The target was a bacterial YCII-related domain-containing protein: MPRYLISFDEGSMTFPAEDLPDVARASMTVVEEARGAGVWVFGGGVQDREPDVVGTDGSVTRGLFPEGKAHVGGFAVVDVPSREEALRWAARIAVACRCAQEVWELMPEPEF

The starting antibody Fv, with each chain numbered sequentially and its residues prefixed H: or L: (target residues have no prefix), was: VH: EVQLVQSGAEVKKPGASVKVSCKASGYTFTRYNMHWVRQAPGQGLEWIGGIKIRRGVLFYRRKFQGRVTMTADTSTSTVYMELSSLRSEDTAVYYCARWNRDLRGADYWGQGTLVTVSS VL: DVQVTQSPSSLSASVGDRVTITCRSSESLPNPFLSESLSWYLHKPGKAPQLLIYEVSNRASGVPDRFSGSGSGTDFTLTISSLQPEDFATYYCQQSVNQYFTFGQGTKVEIK

Modelled complex:
Amino acid sequence: MPRYLISFDEGSMTFPAEDLPDVARASMTVVEEARGAGVWVFGGGVQDREPDVVGTDGSVTRGLFPEGKAHVGGFAVVDVPSREEALRWAARIAVACRCAQEVWELMPEPEF
Amino acid sequence: EVQLVQSGAEVKKPGASVKVSCKASGYTFTRYNMHWVRQAPGQGLEWIGGIKIRRGVLFYRRKFQGRVTMTADTSTSTVYMELSSLRSEDTAVYYCARWNRDLRGADYWGQGTLVTVSS
Amino acid sequence: DVQVTQSPSSLSASVGDRVTITCRSSESLPNPFLSESLSWYLHKPGKAPQLLIYEVSNRASGVPDRFSGSGSGTDFTLTISSLQPEDFATYYCQQSVNQYFTFGQGTKVEIK
Repeated sequence: MPRYLISFDEGSMTFPAEDLPDVARASMTVVEEARGAGVWVFGGGVQDREPDVVGTDGSVTRGLFPEGKAHVGGFAVVDVPSREEALRWAARIAVACRCAQEVWELMPEPEF
Repeated sequence: EVQLVQSGAEVKKPGASVKVSCKASGYTFTRYNMHWVRQAPGQGLEWIGGIKIRRGVLFYRRKFQGRVTMTADTSTSTVYMELSSLRSEDTAVYYCARWNRDLRGADYWGQGTLVTVSS
Repeated sequence: DVQVTQSPSSLSASVGDRVTITCRSSESLPNPFLSESLSWYLHKPGKAPQLLIYEVSNRASGVPDRFSGSGSGTDFTLTISSLQPEDFATYYCQQSVNQYFTFGQGTKVEIK
């Protein structure tokens, strides 16, 4: 089955602070259901820390590159039979996390 | 050295608005987020909200929704918080605080701005 | 809404005493997308709050080693191993979930 990357940018998850428990429960429920359906490969939030950029010369620079690029907020990789199924899971994640989700089809891994 | 310098004390009437500034220096302004916290007389610290400066994204407590606006001016390294429809309960010292992503804590604070709302 | 409760609300102690302050959050919500952290602040009248402890147990720069933090889940503790005259202040715990802050009500420490 093809795999899909479902992701959102840092800062996209916004809601009134009082909603935190509801958001936490709703997003955990979607993850549990995806696991129970056998479609969850891995994922979660990206730690809110300063990233590093590693150059082709081995240099390490604190911060994003290029400047202005959106920081990854979180993601999920799902293994589903079709793009339509991936969009349905992304819609549930979007409602639960209170932010829009990008859906990307991943290239298949090479067979040996 | 990191510094956060806030605008001076304000006296306002009920129904007015107040705009408090917080000028940052000594670090890359857009790399950190700014939060606003207040303390009313005899009360503890109360979080109002924050701004992710690079993205311009606001985070807030519901009780301030519709009354608070936060903006950032990257050319002057200054964050503003405006609170409208002031009431006597809004009398407090208002602090800006820098969020350090690596510590996951508010590591530097402004000196505070007293806002007095009196009828 | 996430609630954070400190105990005690106030205390009186002598110089040299061991002081323990507890902090309890109303929820610990395991979640793959939301990051939690807990920190402690010192606040003296007429001064800005000062970060003491971050990520449960790490001392901020310049904080004396008589201050220590511990805990997990919903229960956290700040300990002052030997109270000094300059430690007269109000102490706040603060939970952060994706930069949404919740402060405890504060603990006022008075020197006898």

All structures and binding effects described here were predicted computationally, and none is an experimental observation.

The first candidate, L:N31->S, scored above the start and became the incumbent. In CDR-L1, the asparagine had hydrogen bonded to S27 and the backbone of A24 on a target helix. Serine kept the S27 bond and rested against A24, while the H:K52 salt bridge to E10 disappeared. These contacts offered no clear reason for the gain.

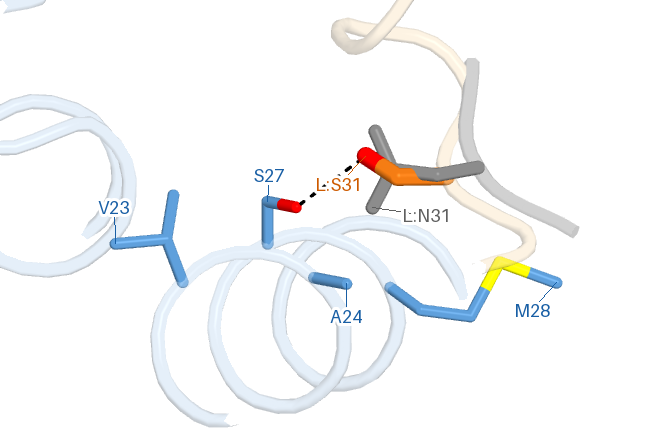
L:N31->S beside V23, A24, S27 and M28, with the old side chain gray, the new one orange and target residues blue. Here and below, any dashes link polar atoms that lie close in one sampled model; the text goes by what most predictions agree on, which may be fewer bonds.

H:R54->D + L:L34->F left computed binding about level and was not kept. In CDR-H2, aspartate gave up the arginine's contact with L64 and its bond to the K69 backbone. In CDR-L1, phenylalanine reached beyond A24 to the hydrophobic M13, F15, L20 and V23. The two effects may have cancelled, or neither may have mattered much.

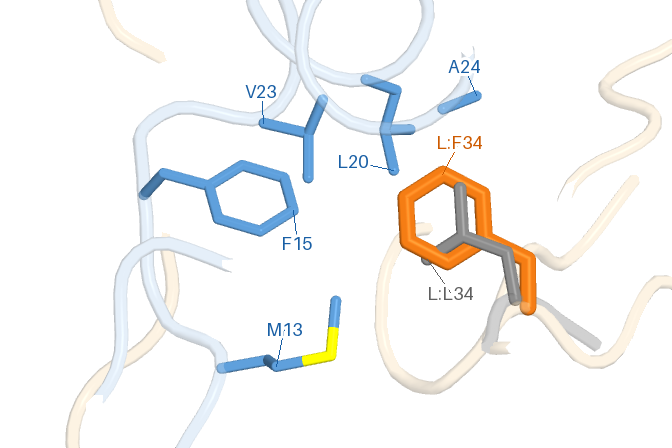
L:L34->F with M13, F15, L20, V23 and A24.

With L:F33->S + L:E55->Q, the modelled interface deteriorated sharply. The CDR-L1 phenylalanine had lain against F8, G44 and C97, and the CDR-L2 glutamate had paired with R49. Neither replacement held a steady contact. Serine cannot cover the nonpolar surface that a ring does, and glutamine cannot form a salt bridge, so either change could have been costly.

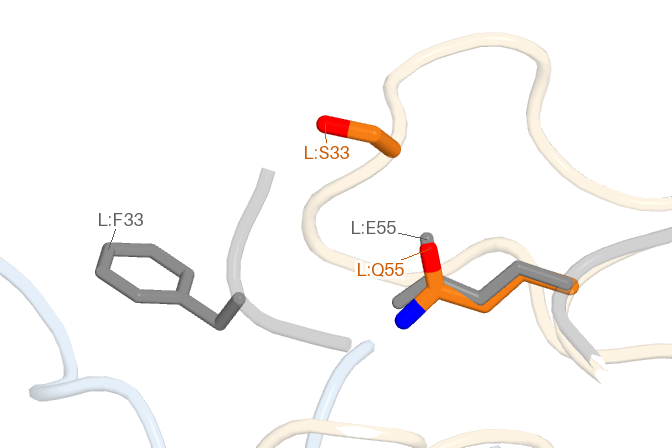
L:F33->S + L:E55->Q, with the old binder overlaid on the new pose and no target residue near enough to draw.

H:R55->K + L:Y100->L scored alongside the incumbent, which stayed. Lysine preserved the CDR-H2 hydrogen bond to the E10 backbone and also touched G11. In CDR-L3, leucine lost the tyrosine's bond to the F15 backbone but still met F15, A17 and L20, suggesting that nonpolar packing was enough there.

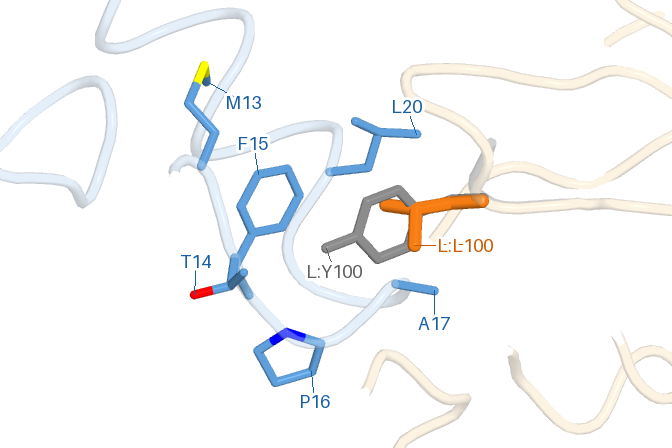
L:Y100->L near F15, P16, A17 and L20.

H:R104->Y brought neither a predicted gain nor a loss. This CDR-H3 arginine had sat close to the like charge of R49. Tyrosine removed that pairing, lay along Q47, D48 and R49, and hydrogen bonded to Q47 and the D48 backbone, although L:S35 lost its own bond to Q47. The richer local contacts did not displace the incumbent.

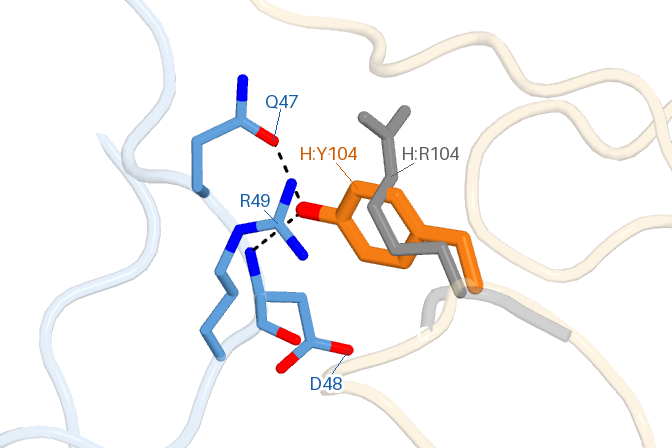
H:R104->Y beside Q47, D48 and R49.

Computed binding also held steady with H:R54->T, which was set aside. The shorter threonine reached neither L64 nor the K69 backbone. As a lone change, it indicated that those arginine contacts were dispensable, which in turn hinted that the earlier L:L34->F had added little.

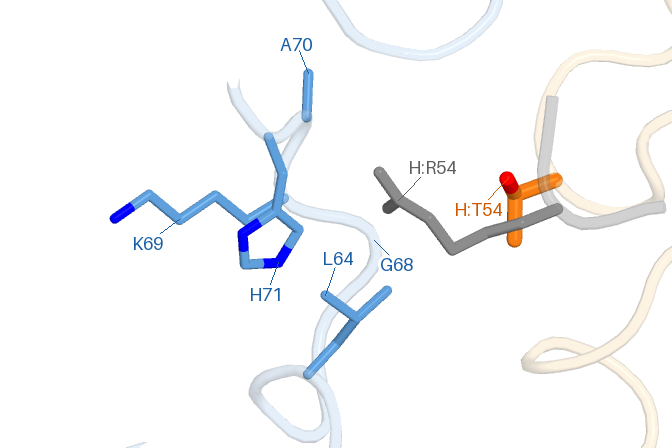
H:R54->T with L64, G68, K69, A70 and H71.

L:E27->Q + L:P32->T, both in CDR-L1, was expected to bind about as well as the incumbent and did not replace it. Glutamine leaned on P21 as glutamate had. Threonine exchanged M28 for W40 and G44, keeping V31 and the backbone-to-backbone bond with G45. That bond evidently did not require proline's rigid ring.

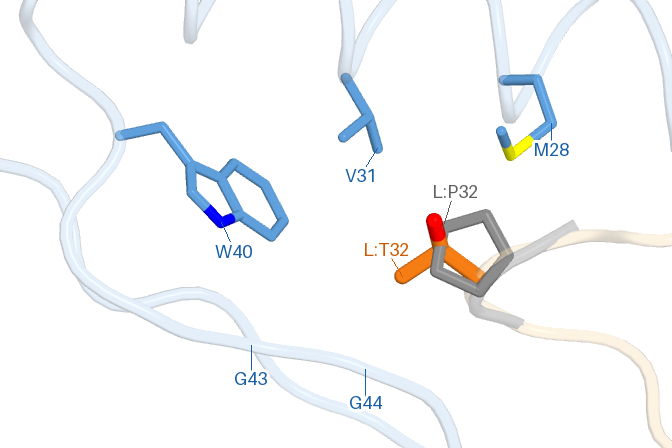
L:P32->T among M28, V31, W40, G43 and G44.

For H:R31->Q + H:R104->L, the prediction was again essentially unchanged. The CDR-H1 arginine had only grazed E50, R62 and G63, and glutamine was similarly peripheral. Leucine removed the positive charge near R49 and touched D48, while H:D102 lost its bond to the E50 backbone. As with tyrosine, relieving the apparent repulsion gave no net benefit.

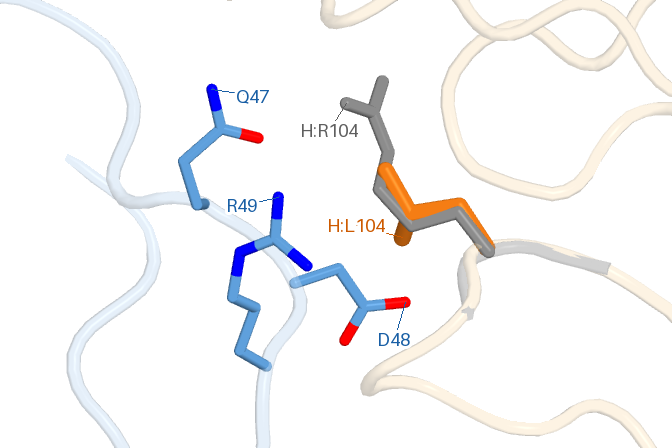
H:R104->L next to Q47, D48 and R49.

H:R101->S scored about even with the incumbent. The CDR-H3 arginine had looked important, with a salt bridge to D48 and hydrogen bonds to H71 and the R49 backbone. Serine lost these but stayed against D48 and R49 and bonded to the D48 backbone. A small polar residue apparently sufficed, though arginine was retained.

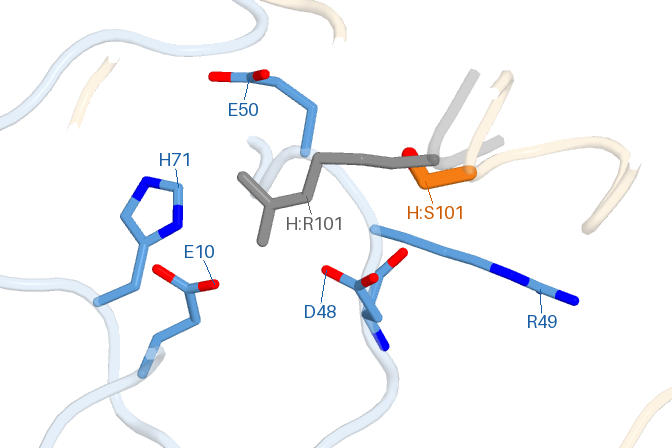
H:R101->S with E10, D48, R49, E50 and H71.

Computed binding went down with H:R101->P + L:S31->T. Proline was left with only packing and a backbone bond to R49. Threonine preserved the serine's contacts and added M28, which L:P32 lost. Since serine had been tolerated at H:101, the missing charge was an unlikely sole cause. Losing D48 altogether, stiffening CDR-H3 or placing a branched residue in CDR-L1 might each have contributed.

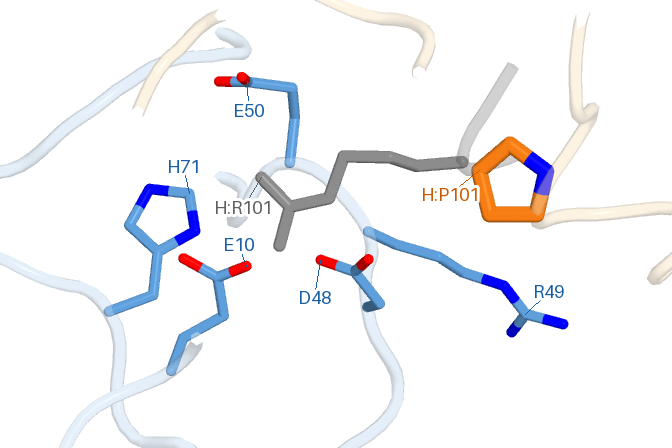
H:R101->P with E10, D48, R49, E50 and H71.

H:R31->G made no appreciable difference to the modelled interface and was not carried forward. Glycine still brushed E50 but no longer R62 or G63. That a whole side chain could go was consistent with its place at the rim of the site.

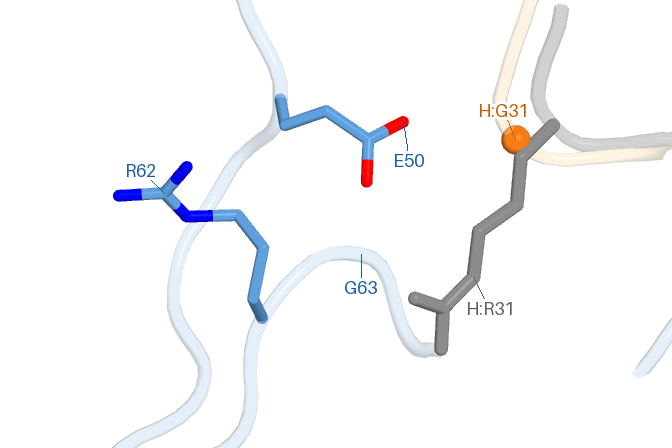
H:R31->G near the target's E50, R62 and G63.

H:R55->S + L:S31->G likewise scored level, leaving the incumbent in place. Serine lost the bond to the E10 backbone, and glycine lost the one to S27, merely skimming A24 and M28. Neither bond seemed essential, although new salt bridges from H:K52 to E10 and D48 may have compensated.

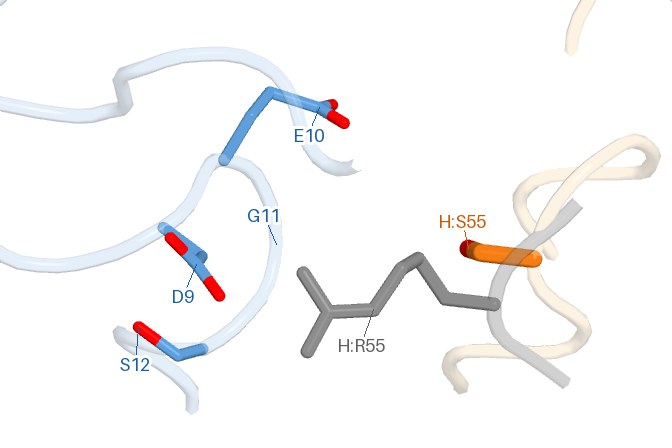
H:R55->S beside D9, E10, G11 and S12.

H:R31->I + H:R104->K produced a predicted gain and joined L:S31 in a new incumbent. Isoleucine settled against E50, where arginine had made only glancing contact. Lysine hydrogen bonded to Q47 in place of L:S35, despite remaining a positive charge near R49. Elsewhere, H:K52 paired with E10 and D48, and L:F33 reached M13. A better overall fit was plausible, but neither change was tested alone.

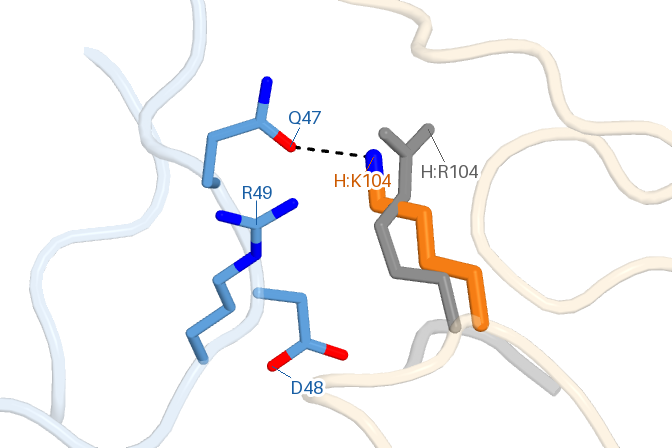
H:R104->K alongside Q47, D48 and R49.

L:E27->W + L:S31->Y was expected to be a much weaker binder. Tryptophan contacted L20 and A24 instead of P21, while tyrosine gave up the S27 bond and lay on A24 and M28. L:L29 came off P21, and the salt bridges from H:K52 to D48 and H:R54 to E50 broke. Two large rings converging on A24 may have crowded CDR-L1 against the helix.

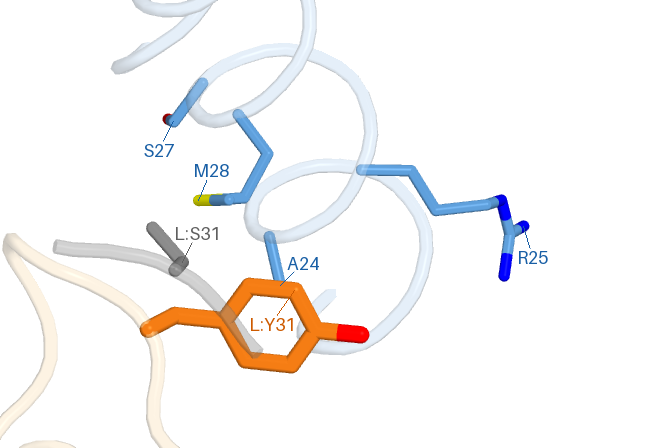
L:S31->Y with A24, R25, S27 and M28.

With H:K52->M + L:S31->Y, the modelled interface improved, and both changes were kept. Methionine stayed on G11 without the lysine's salt bridges, while H:R54 took up E10 and the framework residues H:Y60 and H:K63 engaged F15 and E18, respectively. Tyrosine again lacked the S27 bond, but now covered L20 and A24, the hydrophobic surface that tryptophan had occupied. This suggested that the previous loss arose from tryptophan or from the two rings competing, though it did not establish which change drove the gain.

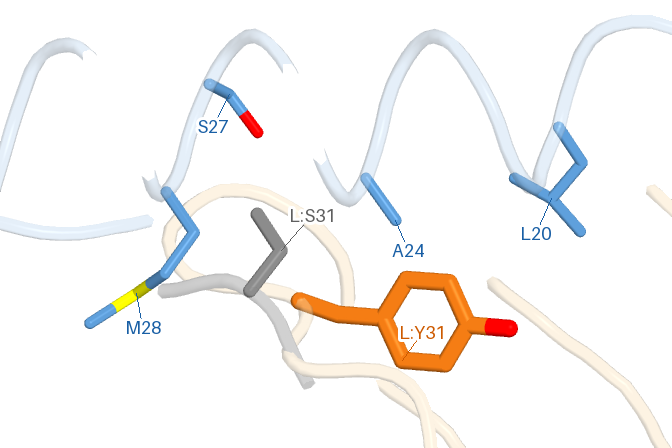
L:S31->Y with L20, A24, S27 and M28.

L:L29->D + L:P32->R scored far below the incumbent. Aspartate abandoned the leucine's contact with P21. Arginine retained only M28, losing S27, V31 and the backbone bond to G45, and the L:E27 salt bridge to R25 also went. Both changes put charge against largely nonpolar surface, which probably unseated the loop. The tolerated threonine at L:32 had, by contrast, held on to V31 and G45.

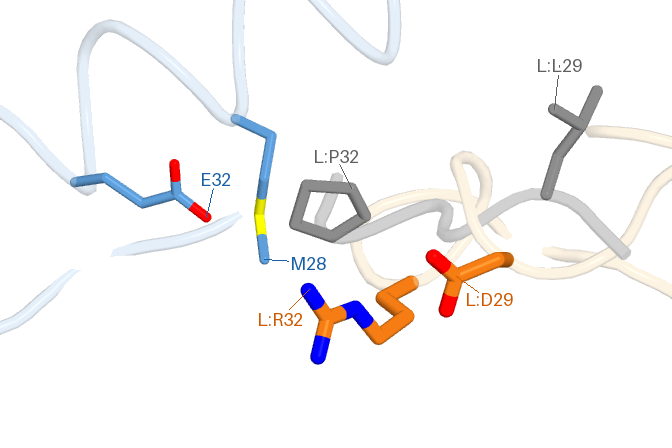
L:L29->D + L:P32->R with M28 and E32, the old binder overlaid on the new pose.

The best design overall carried H:R31->I + H:K52->M + H:R104->K + L:N31->Y and scored far above the start, with a confidently predicted interface: VH: EVQLVQSGAEVKKPGASVKVSCKASGYTFTIYNMHWVRQAPGQGLEWIGGIMIRRGVLFYRRKFQGRVTMTADTSTSTVYMELSSLRSEDTAVYYCARWNRDLKGADYWGQGTLVTVSS VL: DVQVTQSPSSLSASVGDRVTITCRSSESLPYPFLSESLSWYLHKPGKAPQLLIYEVSNRASGVPDRFSGSGSGTDFTLTISSLQPEDFATYYCQQSVNQYFTFGQGTKVEIK

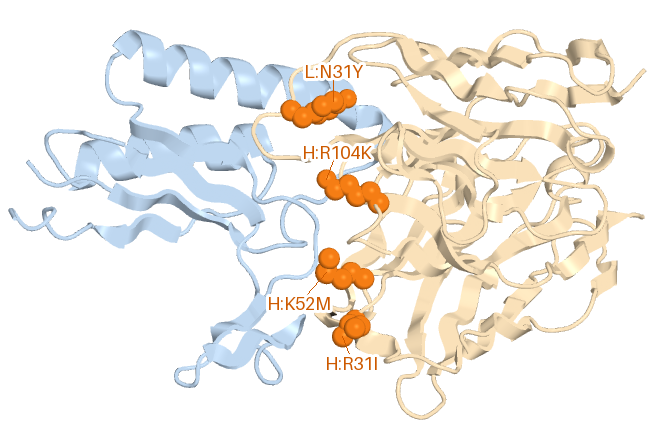
The whole final complex, with the target pale blue, the binder pale orange and side chains that differ from the start as orange spheres.

Taken together, the predictions favored a binder that laid CDR-L1 across the target's nonpolar surface. That meant a hydrophobic L:29 on P21, a compact L:32 against V31 with its backbone bonded to G45, and an aromatic L:33 against F8, G44 and C97, supported by an acidic L:55 facing R49. These preferences came from paired changes, so their individual weights remained uncertain. Tyrosine suited L:31 when it could reach L20 and A24, and either tyrosine or leucine served at L:100 against F15 and A17.

On the heavy chain, the favored combination placed isoleucine at H:31, methionine at H:52 over G11, and lysine at H:104 bonded to Q47. The arginines at H:31, H:54, H:55, H:101 and H:104 could each be replaced without predicted cost, and extra contacts alone did not ensure a gain. The combinations to avoid were charges at L:29 and L:32, loss of the L:33 ring along with the L:55 acid, bulky aromatics at both L:27 and L:31, and proline at H:101 with threonine at L:31.